# A nanobody against a quercetin 2,3-dioxygenase cupin domain

The starting design was a 126-residue nanobody, modelled against the C-terminal cupin domain-containing quercetin 2,3-dioxygenase protein from Zooshikella ganghwensis.

Target sequence: MMHQDAWLYRLRLAPNETMRLSTKNRTGYLHIISGQALLAGQQFTSGDGLGNFSQTPLHLTAGKEGLEGLWFDLPK

Starting nanobody: QVQLVESGGGLVQAGDSLRLSCAASGRTGGIYVMAWFRQAPGKEREFVAAIIWVIGSPYYADSVRGRFTISKDNAKNTVNLRMNSLKSEDTAIYYCAAPADIDVMPVGDEDYYYYWGQGTQVTVSS

The predicted pose of the binder on its target:
């Protein structure tokens, strides 16, 4: 029996679609594969990585080309 | 398709260090996690360590935390496992593994890993 405390999620958002991300007591990392992501008034694109998100829910918005990315949900 | 090849195993004494390498080849552009598992004689295969390929963030099983270090070498397309302070309990065949294109996985669960190397033997004598 093995305890697993790290998770990988593939994200696929349609153009302008939004998604809520939570980091309560954990660390999240977002990696952009293709498209664009708008977060906290800033735009991120292919190859960008974002870590150490706040402890409150974040709102992620895909750009005009949509968004494909990876969300890593990690222990602190 | 992806091929994984482990190297660096051998016979060492307790307290020694050893470095394993995993070379990845083929269509590796969709690989975002690589992990090491091990299987000791008569035991089930168990998770050892994983690295998130694009950011280099490591994760370890409790039994090896503080003694083993996983890292990647982007220039050589390899993942390395530096094993320090080896114990006889570390004796096992060590496997490198990577998932296929999947949407959700727990990083340490072997059932989510599709690509596997053939393994390299590490034997730690006391």
């Amino acid at each position: 029996m093995m305890h697993q405390d790290a998770w990988l999620y593939r994200l696929r958002l349609a153009p302008n679609e939004t998604m809520r991300l939570s980091t309560k007591n954990r660390t999240g990392y977002l990696h952009i594969i293709s498209g664009q992501a708008l977060l906290a008034g800033q735009q991120f694109t292919s190859g960008d990585g974002l870590g150490n998100f706040s402890q409150t829910p974040l709102h992620l918005t895909a750009g005009k080309e949509g968004l494909e990315g990876l969300w890593f949900d990690l222990p602190k | 398709q992806v091929q994984l090849v482990e190297s660096g195993g051998g016979l060492v004494q307790a307290g020694d260090s050893l470095r394993l390498s995993c070379a990845a080849s083929g269509r590796t552009g969709g690989i975002y996690v690589m992990a090491w598992f091990r299987q000791a004689p008569g035991k089930e295969r168990e998770f050892v360590a994983a690295i998130i390929w694009v950011i280099g963030s490591p994760y370890y099983a409790d039994s090896v935390r503080g003694r083993f270090t996983i890292s990647k070498d982007n220039a050589k397309n390899t993942v390395n496992l530096r094993m320090n302070s080896l114990k006889s309990e570390d004796t096992a065949i060590y496997y490198c593994a990577a998932p296929a294109d999947i949407d959700v996985m727990p990083v340490g669960d072997e059932d989510y890993y599709y690509y596997w190397g053939q393994g390299t033997q590490v034997t730690v004598s006391s």

CDR3 ran alongside target residues Ala6 to Arg10, pairing backbone to backbone. CDR1 and CDR2 covered a neighbouring surface that included target Tyr29, His31, Ile33, Leu70 and Phe72. Residues are numbered sequentially along each chain, without an antibody scheme. All structures and binding effects here were computed, and none has been tested experimentally.

## CDR3 and its flanking contacts

The first mutant combined I52F, I102N and V107R. Ile52 had packed on target Phe72, Ile102 had grazed Arg10, and Val107 had paired with Ala6 and touched Trp7. It ranked lower than the start. No reliable pose emerged, leaving the cause unresolved.

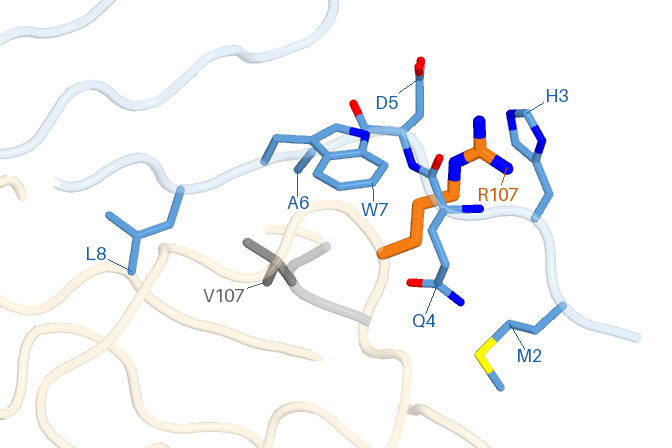
V107R overlaid on the earlier pose near target Ala6 and Trp7, with the old side chain gray, the new one orange and target residues blue. Throughout, dashed lines are the polar contacts of just the one model drawn; the text counts only contacts that most of the models share.

V104E and P106R replaced a valine lying on target Trp7 and Tyr9 and a proline against Gln4 and Trp7. The modelled interface improved, making this the running best. Glu104 kept Tyr9, while Arg106 packed on Trp7 and formed a salt bridge with target Asp5. That charge pairing plausibly outweighed the Trp7 contacts lost by binder positions 104 and 107.

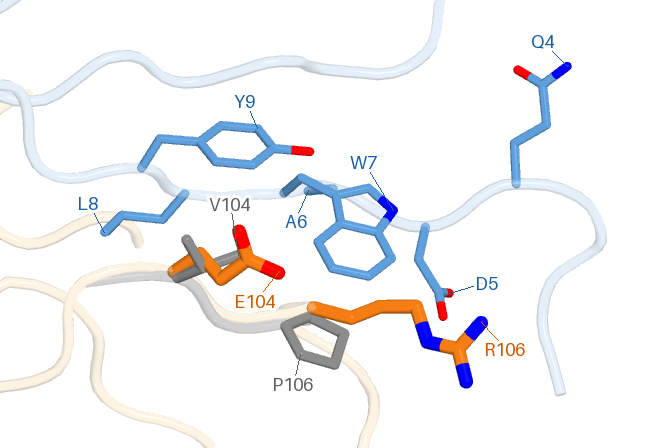
V104E and P106R beside target Asp5, Trp7 and Tyr9.

M105F altered a residue backbone-paired with target Leu8, and G108R one without a steady contact. Predicted affinity was lower. Placement was uncertain, so neither edit could be singled out.

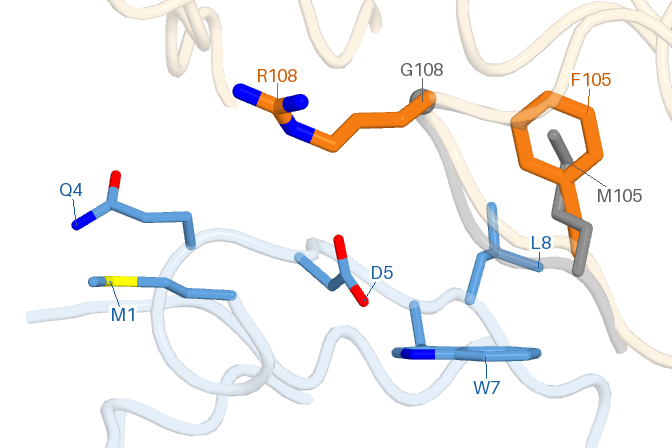
M105F and G108R near target Asp5, Trp7 and Leu8.

Y32W and Y59R removed tyrosines that packed, respectively, on target Ile33 and Leu70 and on Ala6, Leu74 and Pro75. The pair was predicted to be severely damaging. No dependable pose remained, perhaps because two nonpolar patches were disturbed together.

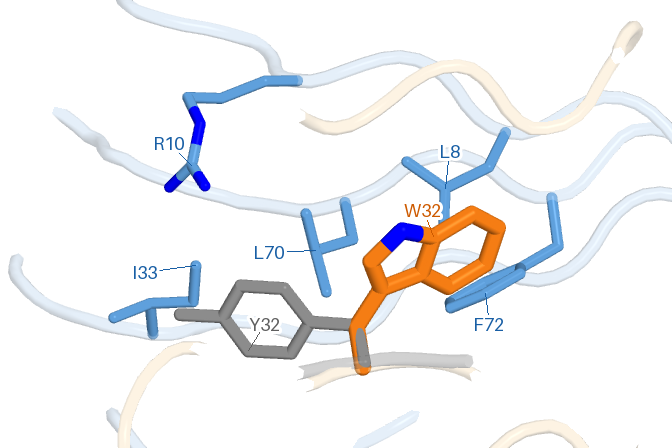
Y32W superimposed on the earlier pose near target Ile33 and Leu70.

In CDR3, D109N changed a residue with no stable partner, and Y112R one that brushed target Trp7. The edits were predicted to be neutral and were not kept. Neither new residue engaged the target. Added packing elsewhere, on target Leu8 and His31, may have offset a lost backbone bond to Arg10.

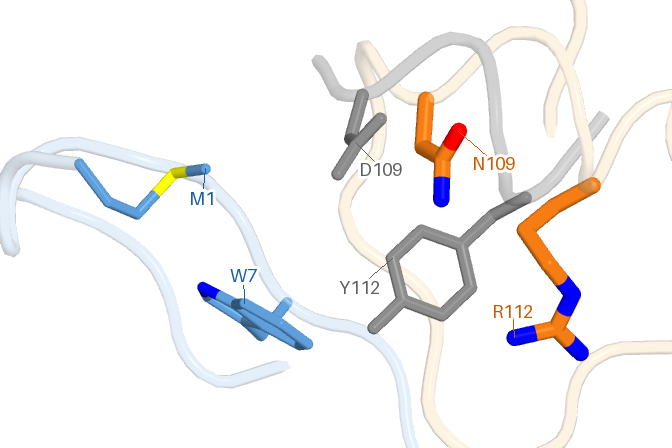
D109N and Y112R near target Met1 and Trp7.

Y32P, D103G and G108K came next. Tyr32 had rested on target Ile33 and Leu70, Asp103 had bonded to Arg10's backbone and Arg12's charge, and Gly108 had been free. The mutant ranked far lower. Its pose was unresolved, but losing both a ring and a salt bridge was a plausible cause.

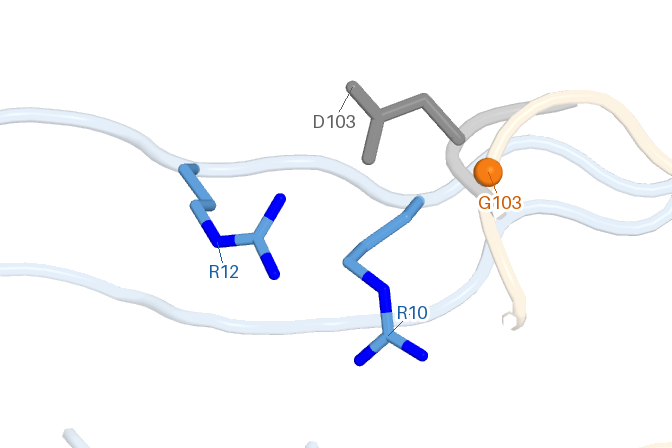
D103G laid onto the earlier pose beside target Arg10 and Arg12.

## The CDR2 tip and the Trp7 edge

I55V shortened a side chain resting on target Tyr29, while G108Q filled out the unengaged glycine. Both were predicted to be tolerated, and the running best stood. Val55 still reached Tyr29, and Gln108 hydrogen-bonded to target Asp5 without evident net benefit.

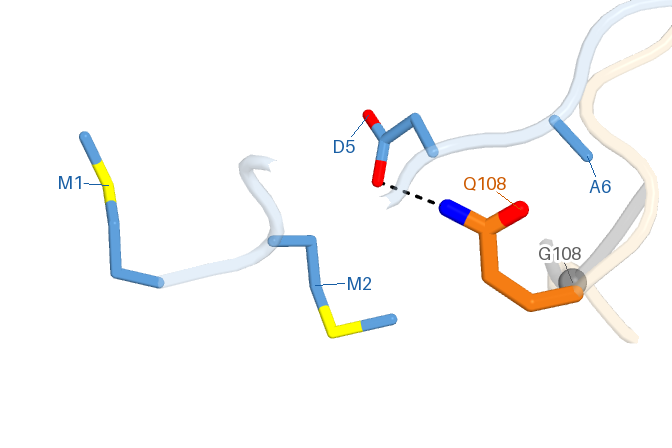
G108Q near target Asp5 and Ala6.

V54L and I55S changed the CDR2 residues covering target His31, Phe72 and Tyr29. Predicted affinity was much lower. The model could not settle on a placement. Leucine may have fitted poorly, or serine may have offered these rings too little nonpolar surface.

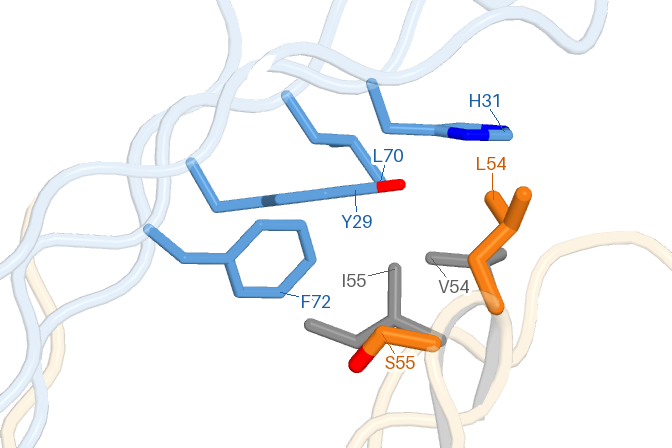
V54L and I55S overlaid on the earlier pose near target Tyr29, His31 and Phe72.

R106H replaced the arginine on target Asp5 and Trp7, and Y112W enlarged the ring skimming Trp7. The modelled interface deteriorated. Both new residues packed on Trp7, but His106 offered Asp5 a hydrogen bond in place of the salt bridge, and binder Tyr59 lost target Pro75. Either loss could have mattered.

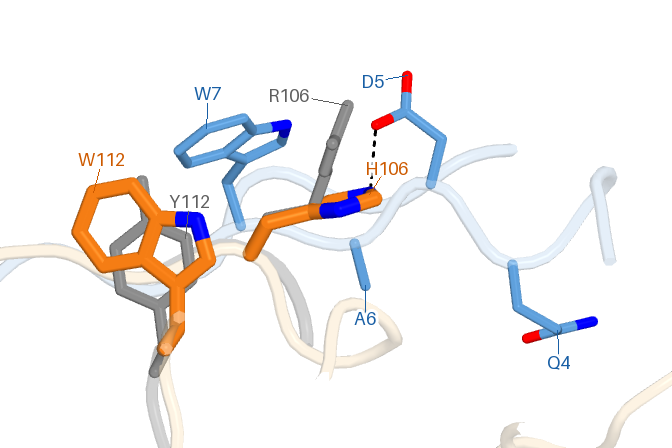
R106H and Y112W beside target Asp5 and Trp7.

## CDR1 against Ile33 and Leu70

Y32R put a charge where tyrosine had covered target Ile33 and Leu70, and D109G removed an unengaged side chain. This was predicted to be deleterious. No trustworthy pose resulted, though arginine seemed a poor match for that aliphatic patch.

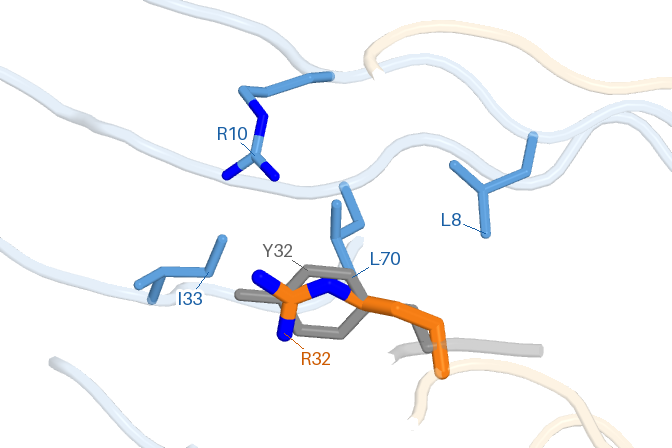
Y32R near target Arg10, Ile33 and Leu70.

Y32H tried a smaller ring on the same patch, alongside E104S at the residue lying on target Tyr9. The mutant ranked lower. Its placement was doubtful, but both edits reduced the surface available for packing.

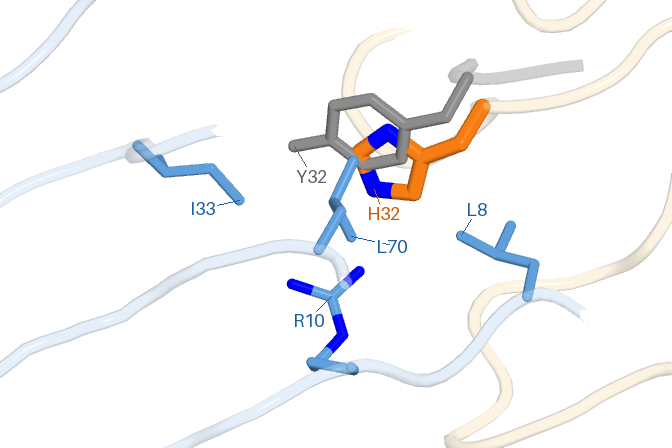
Y32H near target Leu8, Ile33 and Leu70.

## The two ends of the paired strand

P58T changed a CDR2 proline without steady contacts, and D103E lengthened the acid bound to target Arg10 and Arg12. Predicted affinity was higher, and both edits were carried forward. Glu103 retained the backbone bond and salt bridge, while Thr58 grazed target Gln4. Binder Ile55 gained target Phe72 and binder Arg106 lost some packing on Asp5, changes that did not clearly explain the gain.

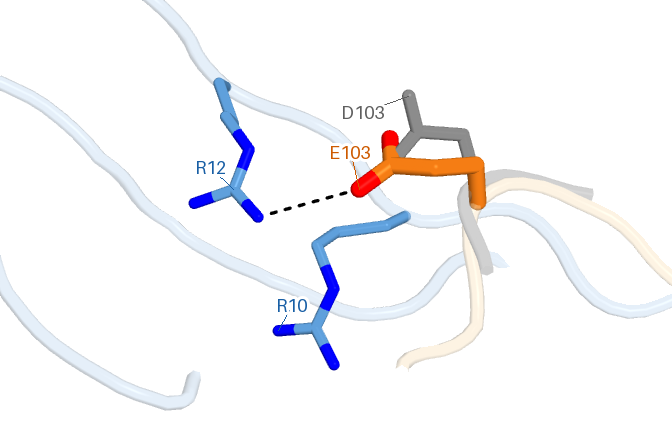
D103E beside target Arg10 and Arg12.

W53L, Y59F and G108M followed. Of the old residues, only Tyr59 had steady contacts, with target Gln4 and Ala6. The combination was predicted to be advantageous and became the running best. Leu53 stayed uninvolved, Phe59 packed on Ala6 and Pro75, and Met108 lay against Gln4 and Asp5, with a backbone hydrogen bond to the latter. Binder Arg65 and Val107 also gained hydrogen bonds to Gln4 and Asp5, respectively, suggesting a better-held target loop.

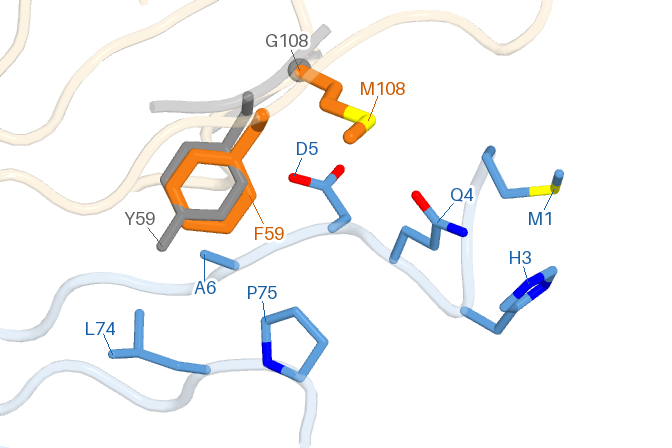
Y59F and G108M near target Gln4, Asp5, Ala6 and Pro75.

R106K swapped the cation paired with target Asp5 and lying on Trp7, while Y112H changed the ring grazing Trp7. The mutant ranked about level and was set aside. Lys106 kept the packing without the salt bridge, His112 made no steady contact, and binder Ile102 lost a backbone bond to target Arg10. The salt bridge therefore seemed dispensable in this setting.

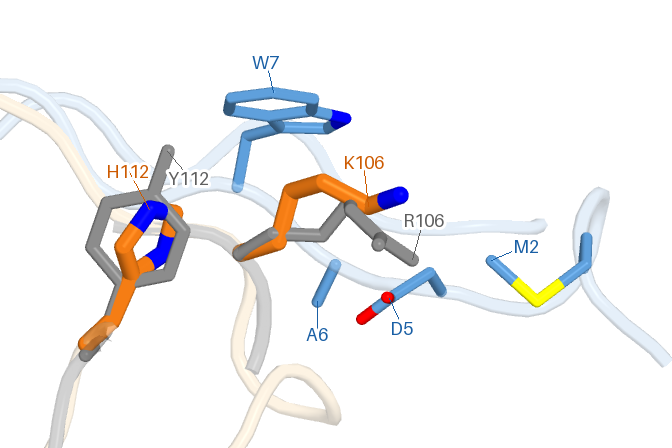
R106K and Y112H near target Asp5 and Trp7.

D101Q neutralized an acid salt-bridged to target Arg10, and M105F changed the residue paired with and packed on Leu8. The edits were predicted to be beneficial and were retained. Phe105 preserved both Leu8 interactions. Gln101 barely reached the target, but binder Glu103 took up the Arg10 salt bridge. Binder Ile102 gained target Leu70 and Glu104 gained Trp7, which perhaps outweighed Arg65's lost bond to Gln4. Phenylalanine at 105 thus could not have been a poor fit in every setting.

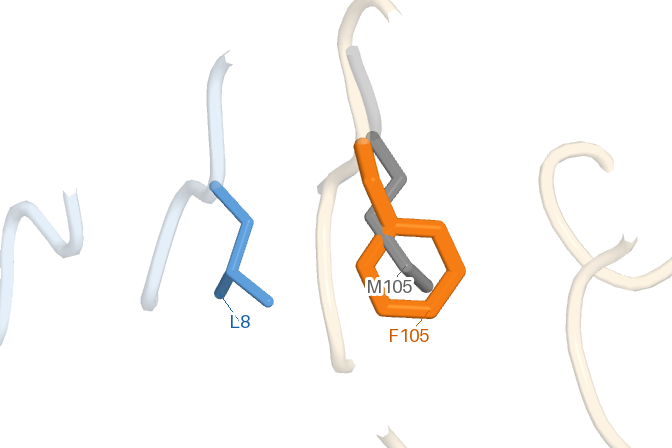
M105F beside target Leu8.

F59Y restored a hydroxyl to the ring on target Ala6 and Pro75, and Q101V replaced the glutamine skirting Arg10, Arg12 and Glu68. The modelled interface deteriorated sharply. Tyr59 kept its packing, Val101 had no steady contact, and binder Ile102 lost target Leu70. Valine may have shifted the loop, although these modest differences hardly explained so large a drop.

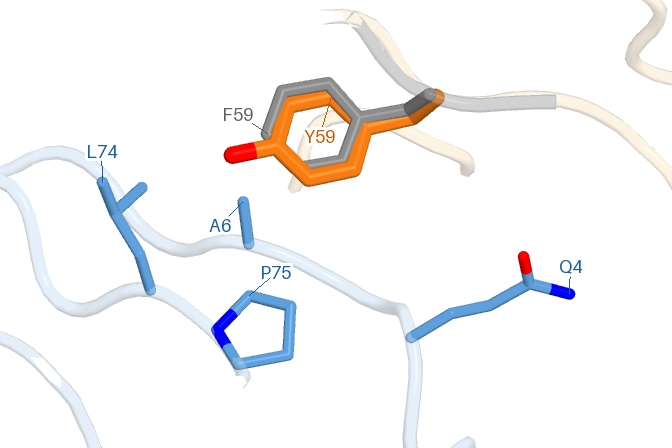
F59Y near target Ala6 and Pro75.

## The hydrophobic face

Y32W and V54Y enlarged the residues on target Ile33 and Leu70 and on His31 and Phe72. Predicted affinity fell steeply. No convincing pose was found, possibly because the larger rings crowded this surface.

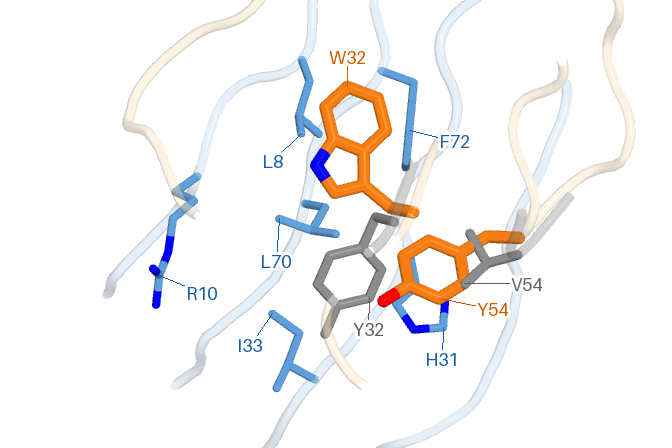
Y32W and V54Y near target His31, Ile33, Leu70 and Phe72.

Y32P again removed the ring on target Ile33 and Leu70, this time with I102L, at a residue that packed on Leu8 and Leu70 and made a backbone bond to Arg10. The result was predicted to be strongly deleterious. Pro32 reached only Leu8, and Leu102 merely brushed Arg10. Binder Glu103 lost its Arg10 salt bridge and Glu104 its Trp7 contact, suggesting that uncovering Leu70 accompanied a wider loosening.

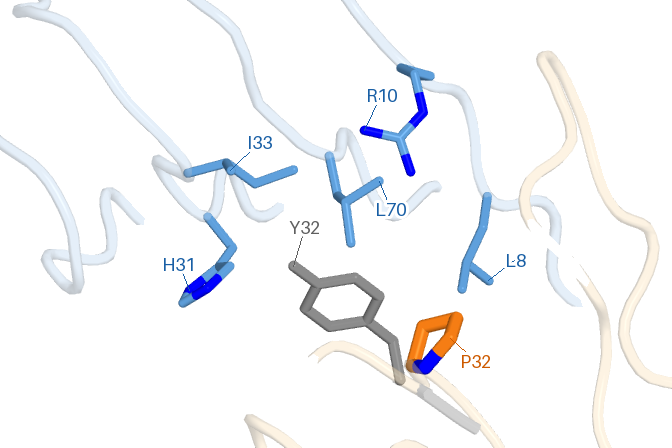
Y32P near target Leu8, Ile33 and Leu70.

## What the target favoured

The best design carried W53L, P58T, Y59F, D101Q, D103E, V104E, M105F, P106R and G108M. It ranked far higher than the start, with moderate confidence in its predicted interface.

Best design: QVQLVESGGGLVQAGDSLRLSCAASGRTGGIYVMAWFRQAPGKEREFVAAIILVIGSTFYADSVRGRFTISKDNAKNTVNLRMNSLKSEDTAIYYCAAPAQIEEFRVMDEDYYYYWGQGTQVTVSS

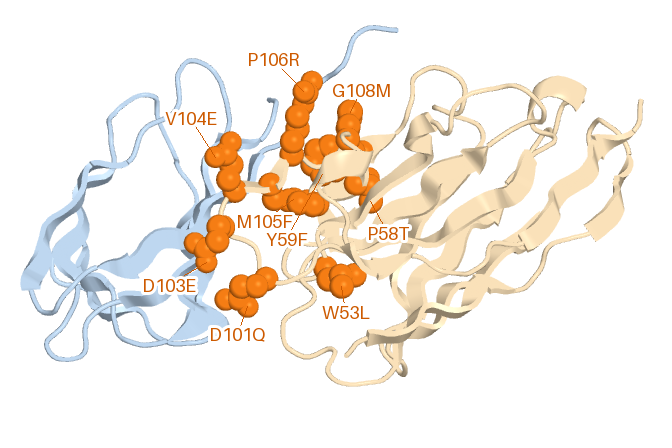
The final complex, with the target pale blue, the binder pale orange and side chains differing from the start as orange spheres.

The predictions favoured a CDR3 backbone-paired with target Ala6, Leu8 and Arg10 through binder positions 107, 105 and 103. Its side chains matched their surroundings: an acid at 103 for target Arg10 and Arg12, a long cation at 106 for Asp5 and Trp7, and enough length at 104 to lie on Trp7 and Tyr9. Hydrophobic residues suited 102, 105 and 107, with methionine at 108 against target Gln4.

On the adjoining face, the models favoured binder Tyr32 over target Ile33 and Leu70, branched aliphatic residues at 52, 54 and 55 against the target's rings, and phenylalanine at 59 over Ala6 and Pro75.

The predictions argued against replacing Tyr32, enlarging 52 or 54, putting serine at 55, or adding positive charge at 59, 107 or 108. Every edit came with others, so these preferences remain inferences from combinations.